Side-chain changes in a minibinder against a Bacillales immunity protein

The binder covered a surface of strands and adjoining loops on immunity protein 50 of a polymorphic toxin system from Bacillales. The strands presented histidine, phenylalanine, isoleucine and acidic side chains, while the loops offered methionines, prolines and backbone groups available for hydrogen bonding.

Target sequence: MRPSSQALIEQIGTDYIDAKLKGFSYDHASHFVQIRYGDSNNNENDKVIIFRDCFSVSINTWLEGMNGTVPRKPDEMDFFFHEITIEDIEINGVQLYKCSMIIPMMDCHITCVTIENC

Starting minibinder, 80 residues: HLVRVREPRPPLRNAKRLFPQIMLFQGEPDELETLPDGGSRRVYRFRPLPRRYLVIVGIVSPDGEVLDVESYFDNYVPVQ

Predicted complex (target, then binder):
């Protein structure tokens, strides 16, 4: 049974709010995305969200809006979740999810067939 | 015409790590208010989605320490 986007959001809960983004991986061969997040000081309770059969994946660090000091290396930045939203969408009869994540100072958007909260 | 609907966020445990990063990389805030003690209230606005702004507000001491941070979403919704 395909869960609704609301059911998926309820499974994810609110523990992501203010959690640190710790990992993001994309495997093009399998169309698989894995996102890991958790407490800044402790890795023992990290959460993982898996996106399967991804049609679209984008990550946008807000570099173009930086009018101060531009980071010299990506590891000068930490990212903390503020919002995860999931929409049910249909494209040409295909049922998909569109997940949008606001993780200042970046955003991430994924369109995929299956979302699993581990 | 659009109406602003404000959606508050719960207090952020890591906001005091995030806000110095925002001040450094974003630079000048969108709104700046000097407080009576010489500190400041700084507002940064980001638009990651159409009609949906993430607003992050920090209170900074005269010594430059981040004392408090709050965030909320401002959604712009058509009337009726």

All structures and outcomes here were computed, and none was measured in an experiment. Each candidate was made from the best design so far, called the baseline, and compared with it. Every change refers to a binder residue.

For L18E, the predicted outcome was a large gain of affinity. Leu18, in the binder's helix, had rested against the target's Phe80 and Pro104. Glutamate kept those contacts and also reached the target's His82, forming a hydrogen bond, and the binder's Arg9 gained a bond to the same histidine. A polar tip on a flexible stem apparently suited this partly nonpolar site. The candidate became the baseline.

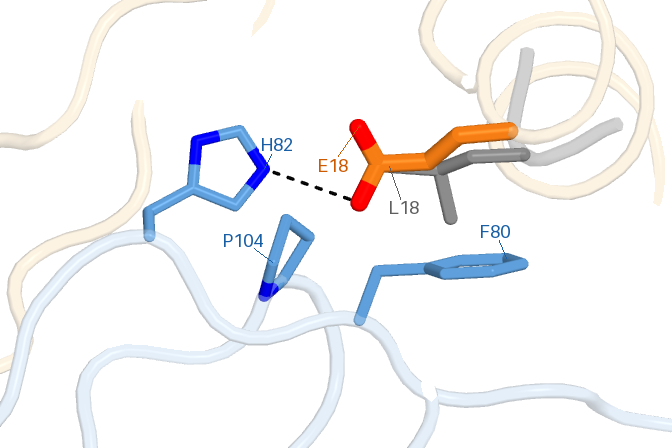
L18E beside the target's Phe80, His82 and Pro104, with the old side chain gray, the new one orange and target residues blue. These views use one predicted model apiece and draw its polar contacts as dashes; the text counts only contacts that most of the models share.

Carrying E18Y+L24K, the binder was predicted to bind far more weakly than the baseline. Tyr18 still hydrogen-bonded to the target's His82 but lost its Pro104, while Lys24, also in the helix, preserved the contacts with the target's Thr69. The binder's Arg9 lost its hold on the histidine side chain. A bulky ring may have fitted poorly, although the lysine could have contributed.

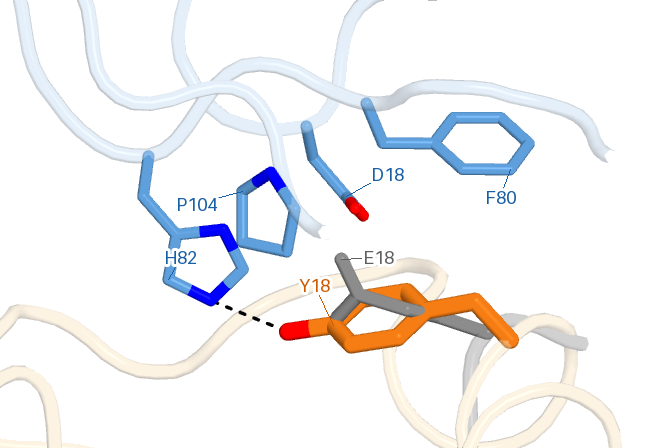
E18Y with the target's Asp18, Phe80, His82 and Pro104.

Between E18A and the baseline, predicted binding strongly favored the baseline. Alanine touched the target's Pro104 but fell short of Phe80 and His82, and the binder's Arg9 again lost contacts with that histidine. This isolated change suggested that position 18 needed reach and a polar end.

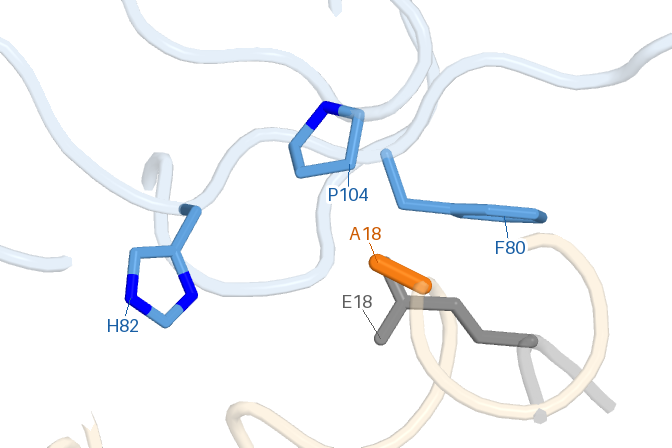
E18A with the target's Phe80, His82 and Pro104.

For Q21R+L24Q, the prediction was a large loss of affinity. In the helix, Gln21 had hydrogen-bonded to the backbone of the target's Asp78, whereas arginine only grazed the target's Glu76. Gln24 kept the backbone bond to the target's Thr69 without leucine's packing. Both positions gave something up, so neither could be singled out.

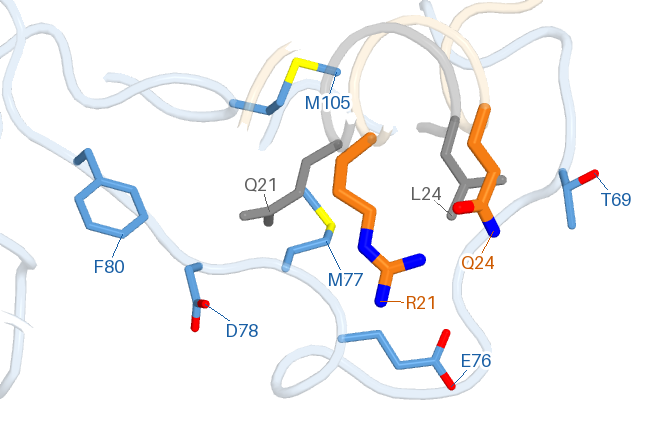
Q21R+L24Q near the target's Thr69, Glu76, Met77 and Asp78.

With L12G+Q21R, modelled binding was severely impaired. The changes removed Leu12, a loop side chain lying against the target's Asp18 and His82, and again replaced the hydrogen-bonding Gln21. The binder could not be placed reliably on the target, so there were no new contacts to interpret.

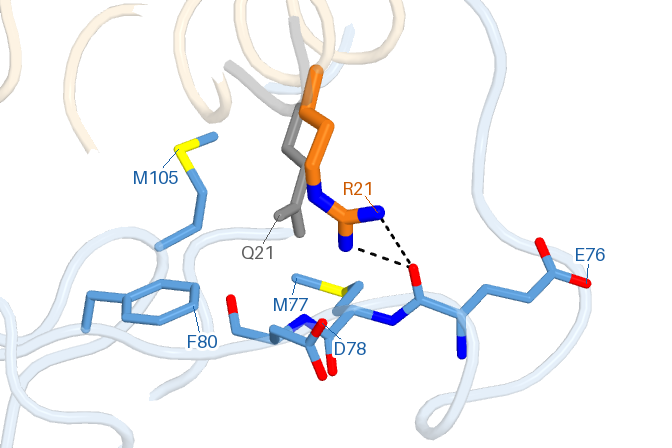
Q21R near the target's Glu76, Met77, Asp78 and Phe80.

Set against the baseline, Q26L was at a large predicted disadvantage. Leucine at this helix position still touched the target's Met66 and Met105, but the backbone hydrogen bonds to the target's Asn67 and Gly68 disappeared, as did the bond from the binder's Glu28 to Asn67. A side chain can influence where its backbone lies, and glutamine probably helped align this segment with the target loop.

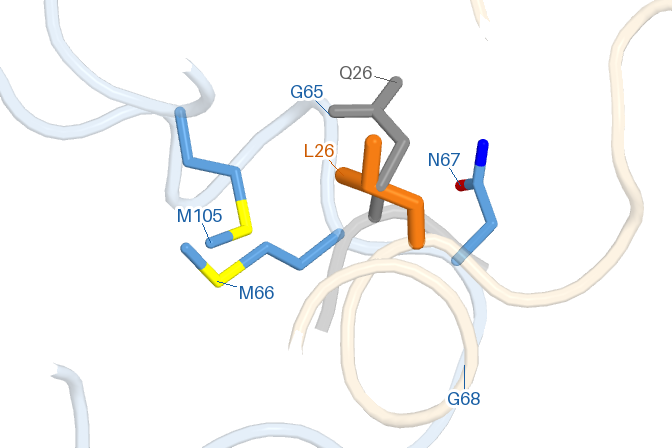
Q26L with the target's Met66, Asn67, Gly68 and Met105.

The computed outcome for F25H was a large loss of affinity. Phe25, in the helix, had nestled against the target's Pro71, Glu76 and Met77. Histidine kept the proline and methionine contacts, reached the target's Met105 and added a hydrogen bond to the backbone of its Thr69. The contacts alone did not explain the loss, though burying a polar ring among nonpolar groups may have been costly.

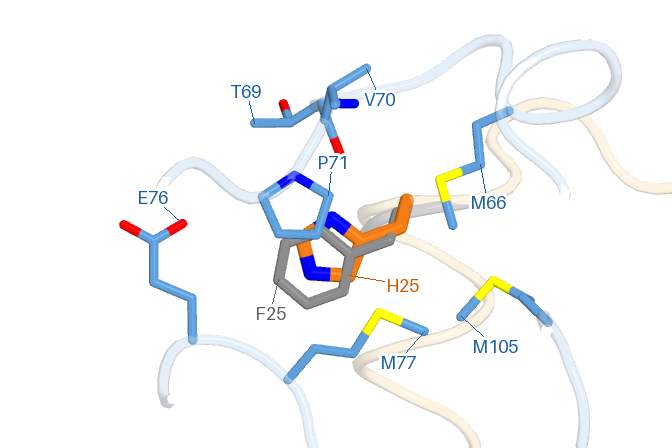
F25H with the target's Thr69, Pro71, Glu76, Met77 and Met105.

Carrying F25Q, the binder was expected to bind less well than the baseline. Glutamine lay against the target's Trp62, Met66, Met77 and Met105 but left Pro71 and Glu76, and the binder's Gln26 lost its backbone bond to the target's Gly68. Here too, a polar group seemed a poor substitute for the phenyl ring.

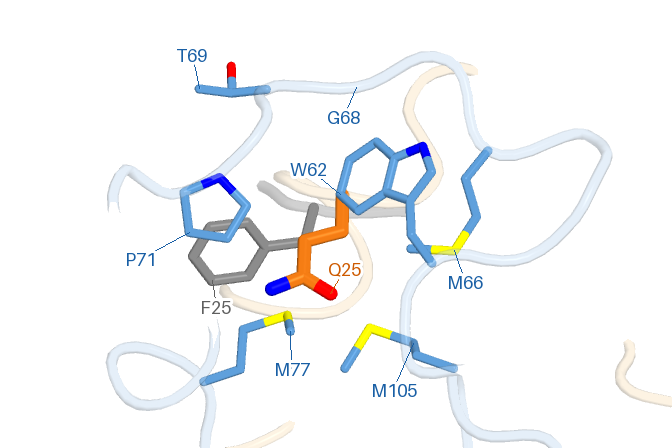
F25Q with the target's Trp62, Met66, Pro71, Met77 and Met105.

In the comparison with R9H+I22W, the baseline held a wide advantage in predicted binding. His9, in a loop, kept the bond to the backbone of the target's His82 but lost arginine's contacts with its side chain. In the helix, Ile22 had touched only the target's Met105, whereas tryptophan spread onto Pro104 and His82, and the binder's Glu18 no longer packed against that histidine. Shortening at position 9, crowding at 22, or both may have been responsible.

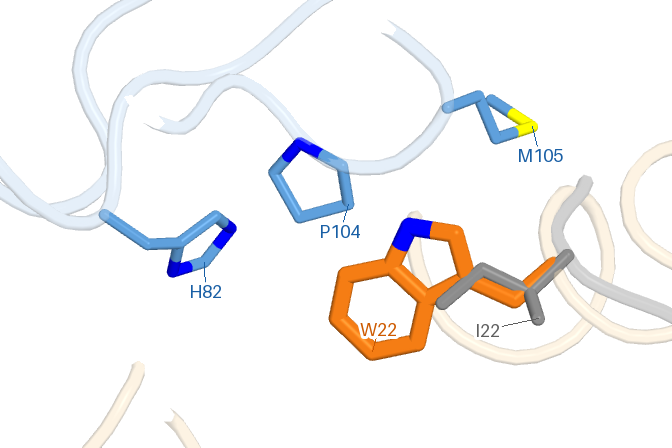
I22W with the target's His82, Pro104 and Met105.

For I22V+F25M, a loss of affinity was predicted. The smaller Val22 gave up the target's Met105 and scarcely reached its Pro104. Met25 settled among the target's Met66, Pro71, Met77 and Met105, but the binder's Gln26 lost its bond to the target's Gly68. Keeping both positions nonpolar was evidently not enough.

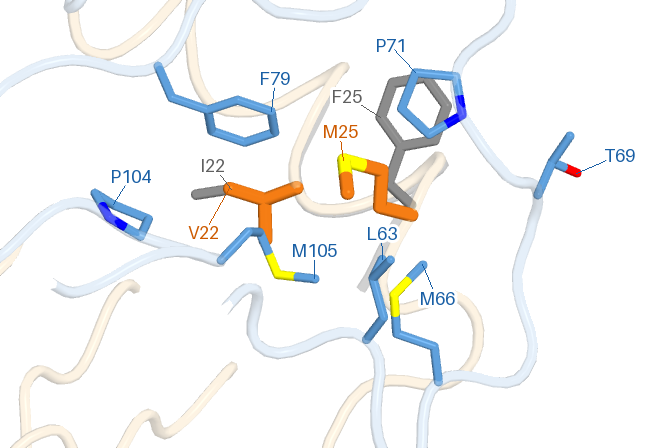
I22V+F25M near the target's Met66, Pro71, Pro104 and Met105.

With P48A+N75D, the binder was impaired in modelled binding. Ala48, in a loop, touched the target's Ile102 as proline had, and strand position 75 made no lasting contact before or after. Packing was lost elsewhere, at the binder's Glu18, Phe46 and Ile56. The effect was presumably indirect, perhaps arising from a looser loop or the added charge.

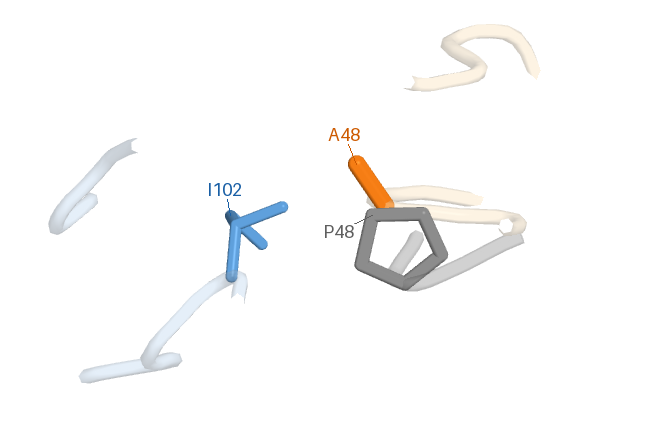
P48A beside the target's Ile102.

L12G+F25Y and the baseline were roughly tied in predicted binding. Gly12 surrendered most of leucine's contact with the target's Asp18 and His82, while Tyr25 retained the packing against the target's Pro71 and Met77 and the backbone bond to Gly68. A six-membered aromatic ring seemed acceptable and Leu12 dispensable, although opposing effects could have cancelled. Neither change was carried forward.

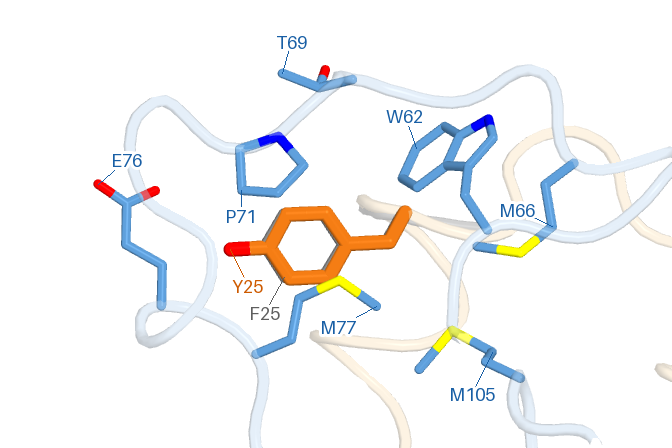
F25Y with the target's Met66, Pro71, Glu76 and Met77.

The predicted result of R9M+R17A was a large drop in affinity. Methionine still lay against the target's His82 but made none of arginine's hydrogen bonds to it. Ala17, in the helix, lost the bond to the target's Ser40. The removal of polar contacts, and of positive charge near an acidic surface, could explain the result.

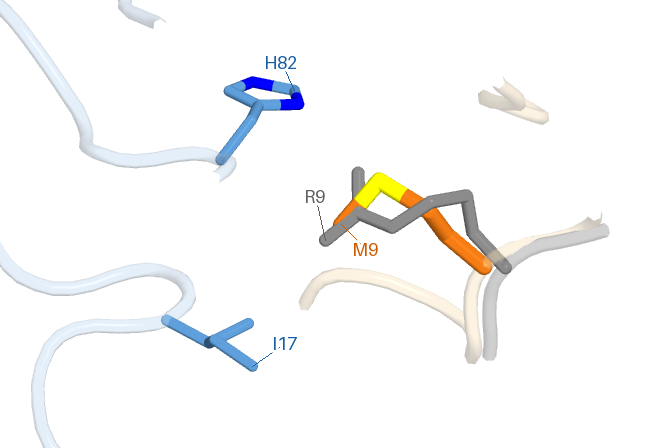
R9M with the target's Ile17 and His82.

Bearing R9F+P48A, the binder was predicted to be greatly impaired in binding. Phe9 likewise touched the target's His82 without hydrogen bonding, Ala48 stayed against the target's Ile102, and the binder's Glu28 let go of the target's Asn67. This fitted a need for a hydrogen-bond donor at position 9, though P48A had also appeared in an earlier unfavorable pair.

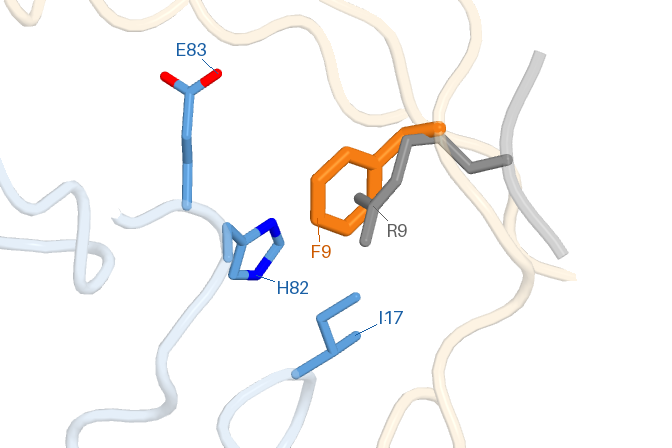
R9F with the target's Ile17, His82 and Glu83.

Against E18A+L24Q, the baseline had a large advantage in computed binding. Ala18 retained only the target's Pro104, Gln24 stopped packing against the target's Thr69, and the binder's Arg9 lost the target's His82 altogether. New backbone bonds from the binder's Lys16 and Arg17 to the target's Asp18 did not compensate. The result agreed with that of E18A alone.

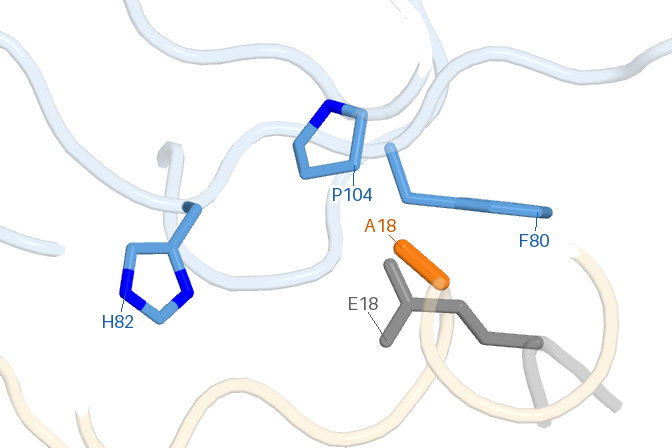
E18A beside the target's Phe80, His82 and Pro104.

For Q21F, the expected outcome was a loss of affinity. Phenylalanine lay against the target's Met77 and Asp78, but its ring could not supply glutamine's hydrogen bond to the Asp78 backbone. With no contacts altered elsewhere, that bond appeared to be worth more than the added nonpolar surface.

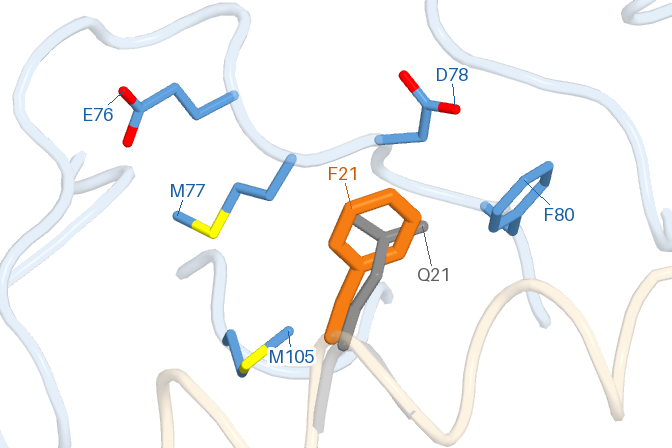
Q21F with the target's Glu76, Met77, Asp78 and Phe80.

Carrying R9K+P20E, the binder was improved in predicted binding. Lys9 still hydrogen-bonded to and leaned on the side chain of the target's His82, though arginine's bond to the backbone was gone. Helix position 20 had no stable target contact as either residue. No new contact explained the gain; lysine may have fitted better, or replacing proline may have steadied the helix. Both changes joined L18E in the new baseline.

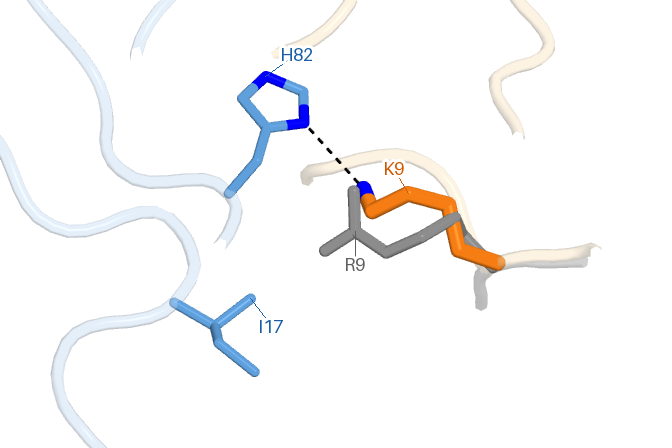
R9K with the target's Ile17 and His82.

L49I versus this baseline was about even in modelled binding. Leucine and isoleucine at this loop position both rested on the target's Ile102, suggesting that the contact tolerated either branching pattern. Leu49 was retained.

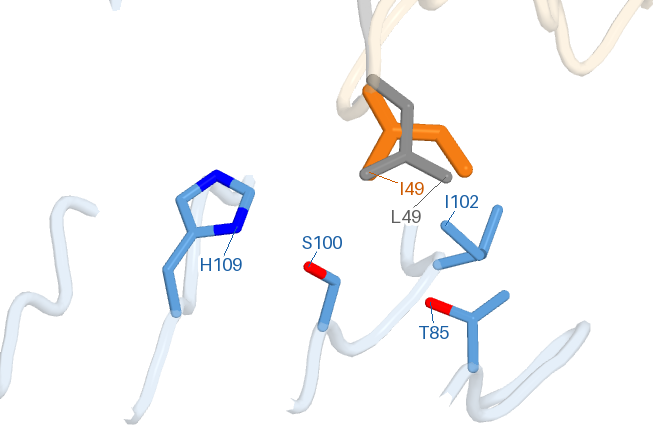
L49I with the target's Thr85, Ser100, Ile102 and His109.

For E18W, the prediction was a large loss of affinity. Tryptophan touched the target's His82 and Pro104 but lost the contact with Phe80 and the hydrogen bond to the histidine, and the binder's Lys9 lost its own bond there. The large ring probably disrupted the polar arrangement that glutamate had supported.

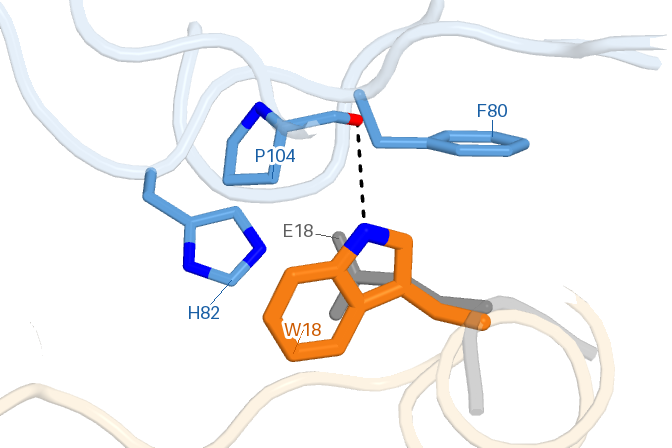
E18W with the target's Phe80, His82 and Pro104.

The best design overall carried R9K+L18E+P20E. Its interface was modelled with confidence, and it was predicted to bind far better than the starting design.

Final sequence: HLVRVREPKPPLRNAKREFEQIMLFQGEPDELETLPDGGSRRVYRFRPLPRRYLVIVGIVSPDGEVLDVESYFDNYVPVQ

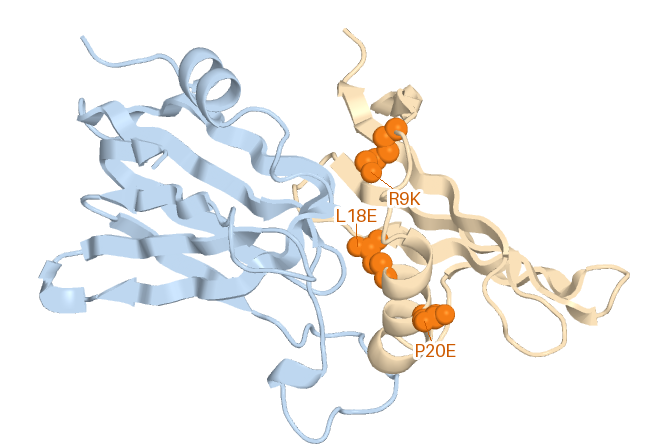
The whole final complex, with the target pale blue, the binder pale orange and the side chains changed by R9K+L18E+P20E as orange spheres.

The predictions favored polar partners around the target's His82. Glutamate at binder position 18 gave the only gain traceable to a single change, bonding to the histidine while lying against the target's Phe80 and Pro104; leucine, alanine and bulky aromatics fared much worse. Position 9 appeared to need a long, positively charged donor, lysine or arginine, although it was only ever changed alongside another position.

Further along the binder's helix, the predictions favored Gln21 for its bond to the target's Asp78 backbone, Ile22 against the target's Met105, phenylalanine or possibly tyrosine at position 25 against the target's Pro71 and Met77, and Gln26 with its backbone paired to the target's Asn67 and Gly68. Binder position 49, and perhaps 12, allowed some latitude. The changes to avoid, by these predictions, were nonpolar replacements at positions 9, 18, 21 and 26, histidine or glutamine at position 25, and large rings crowding the target's His82.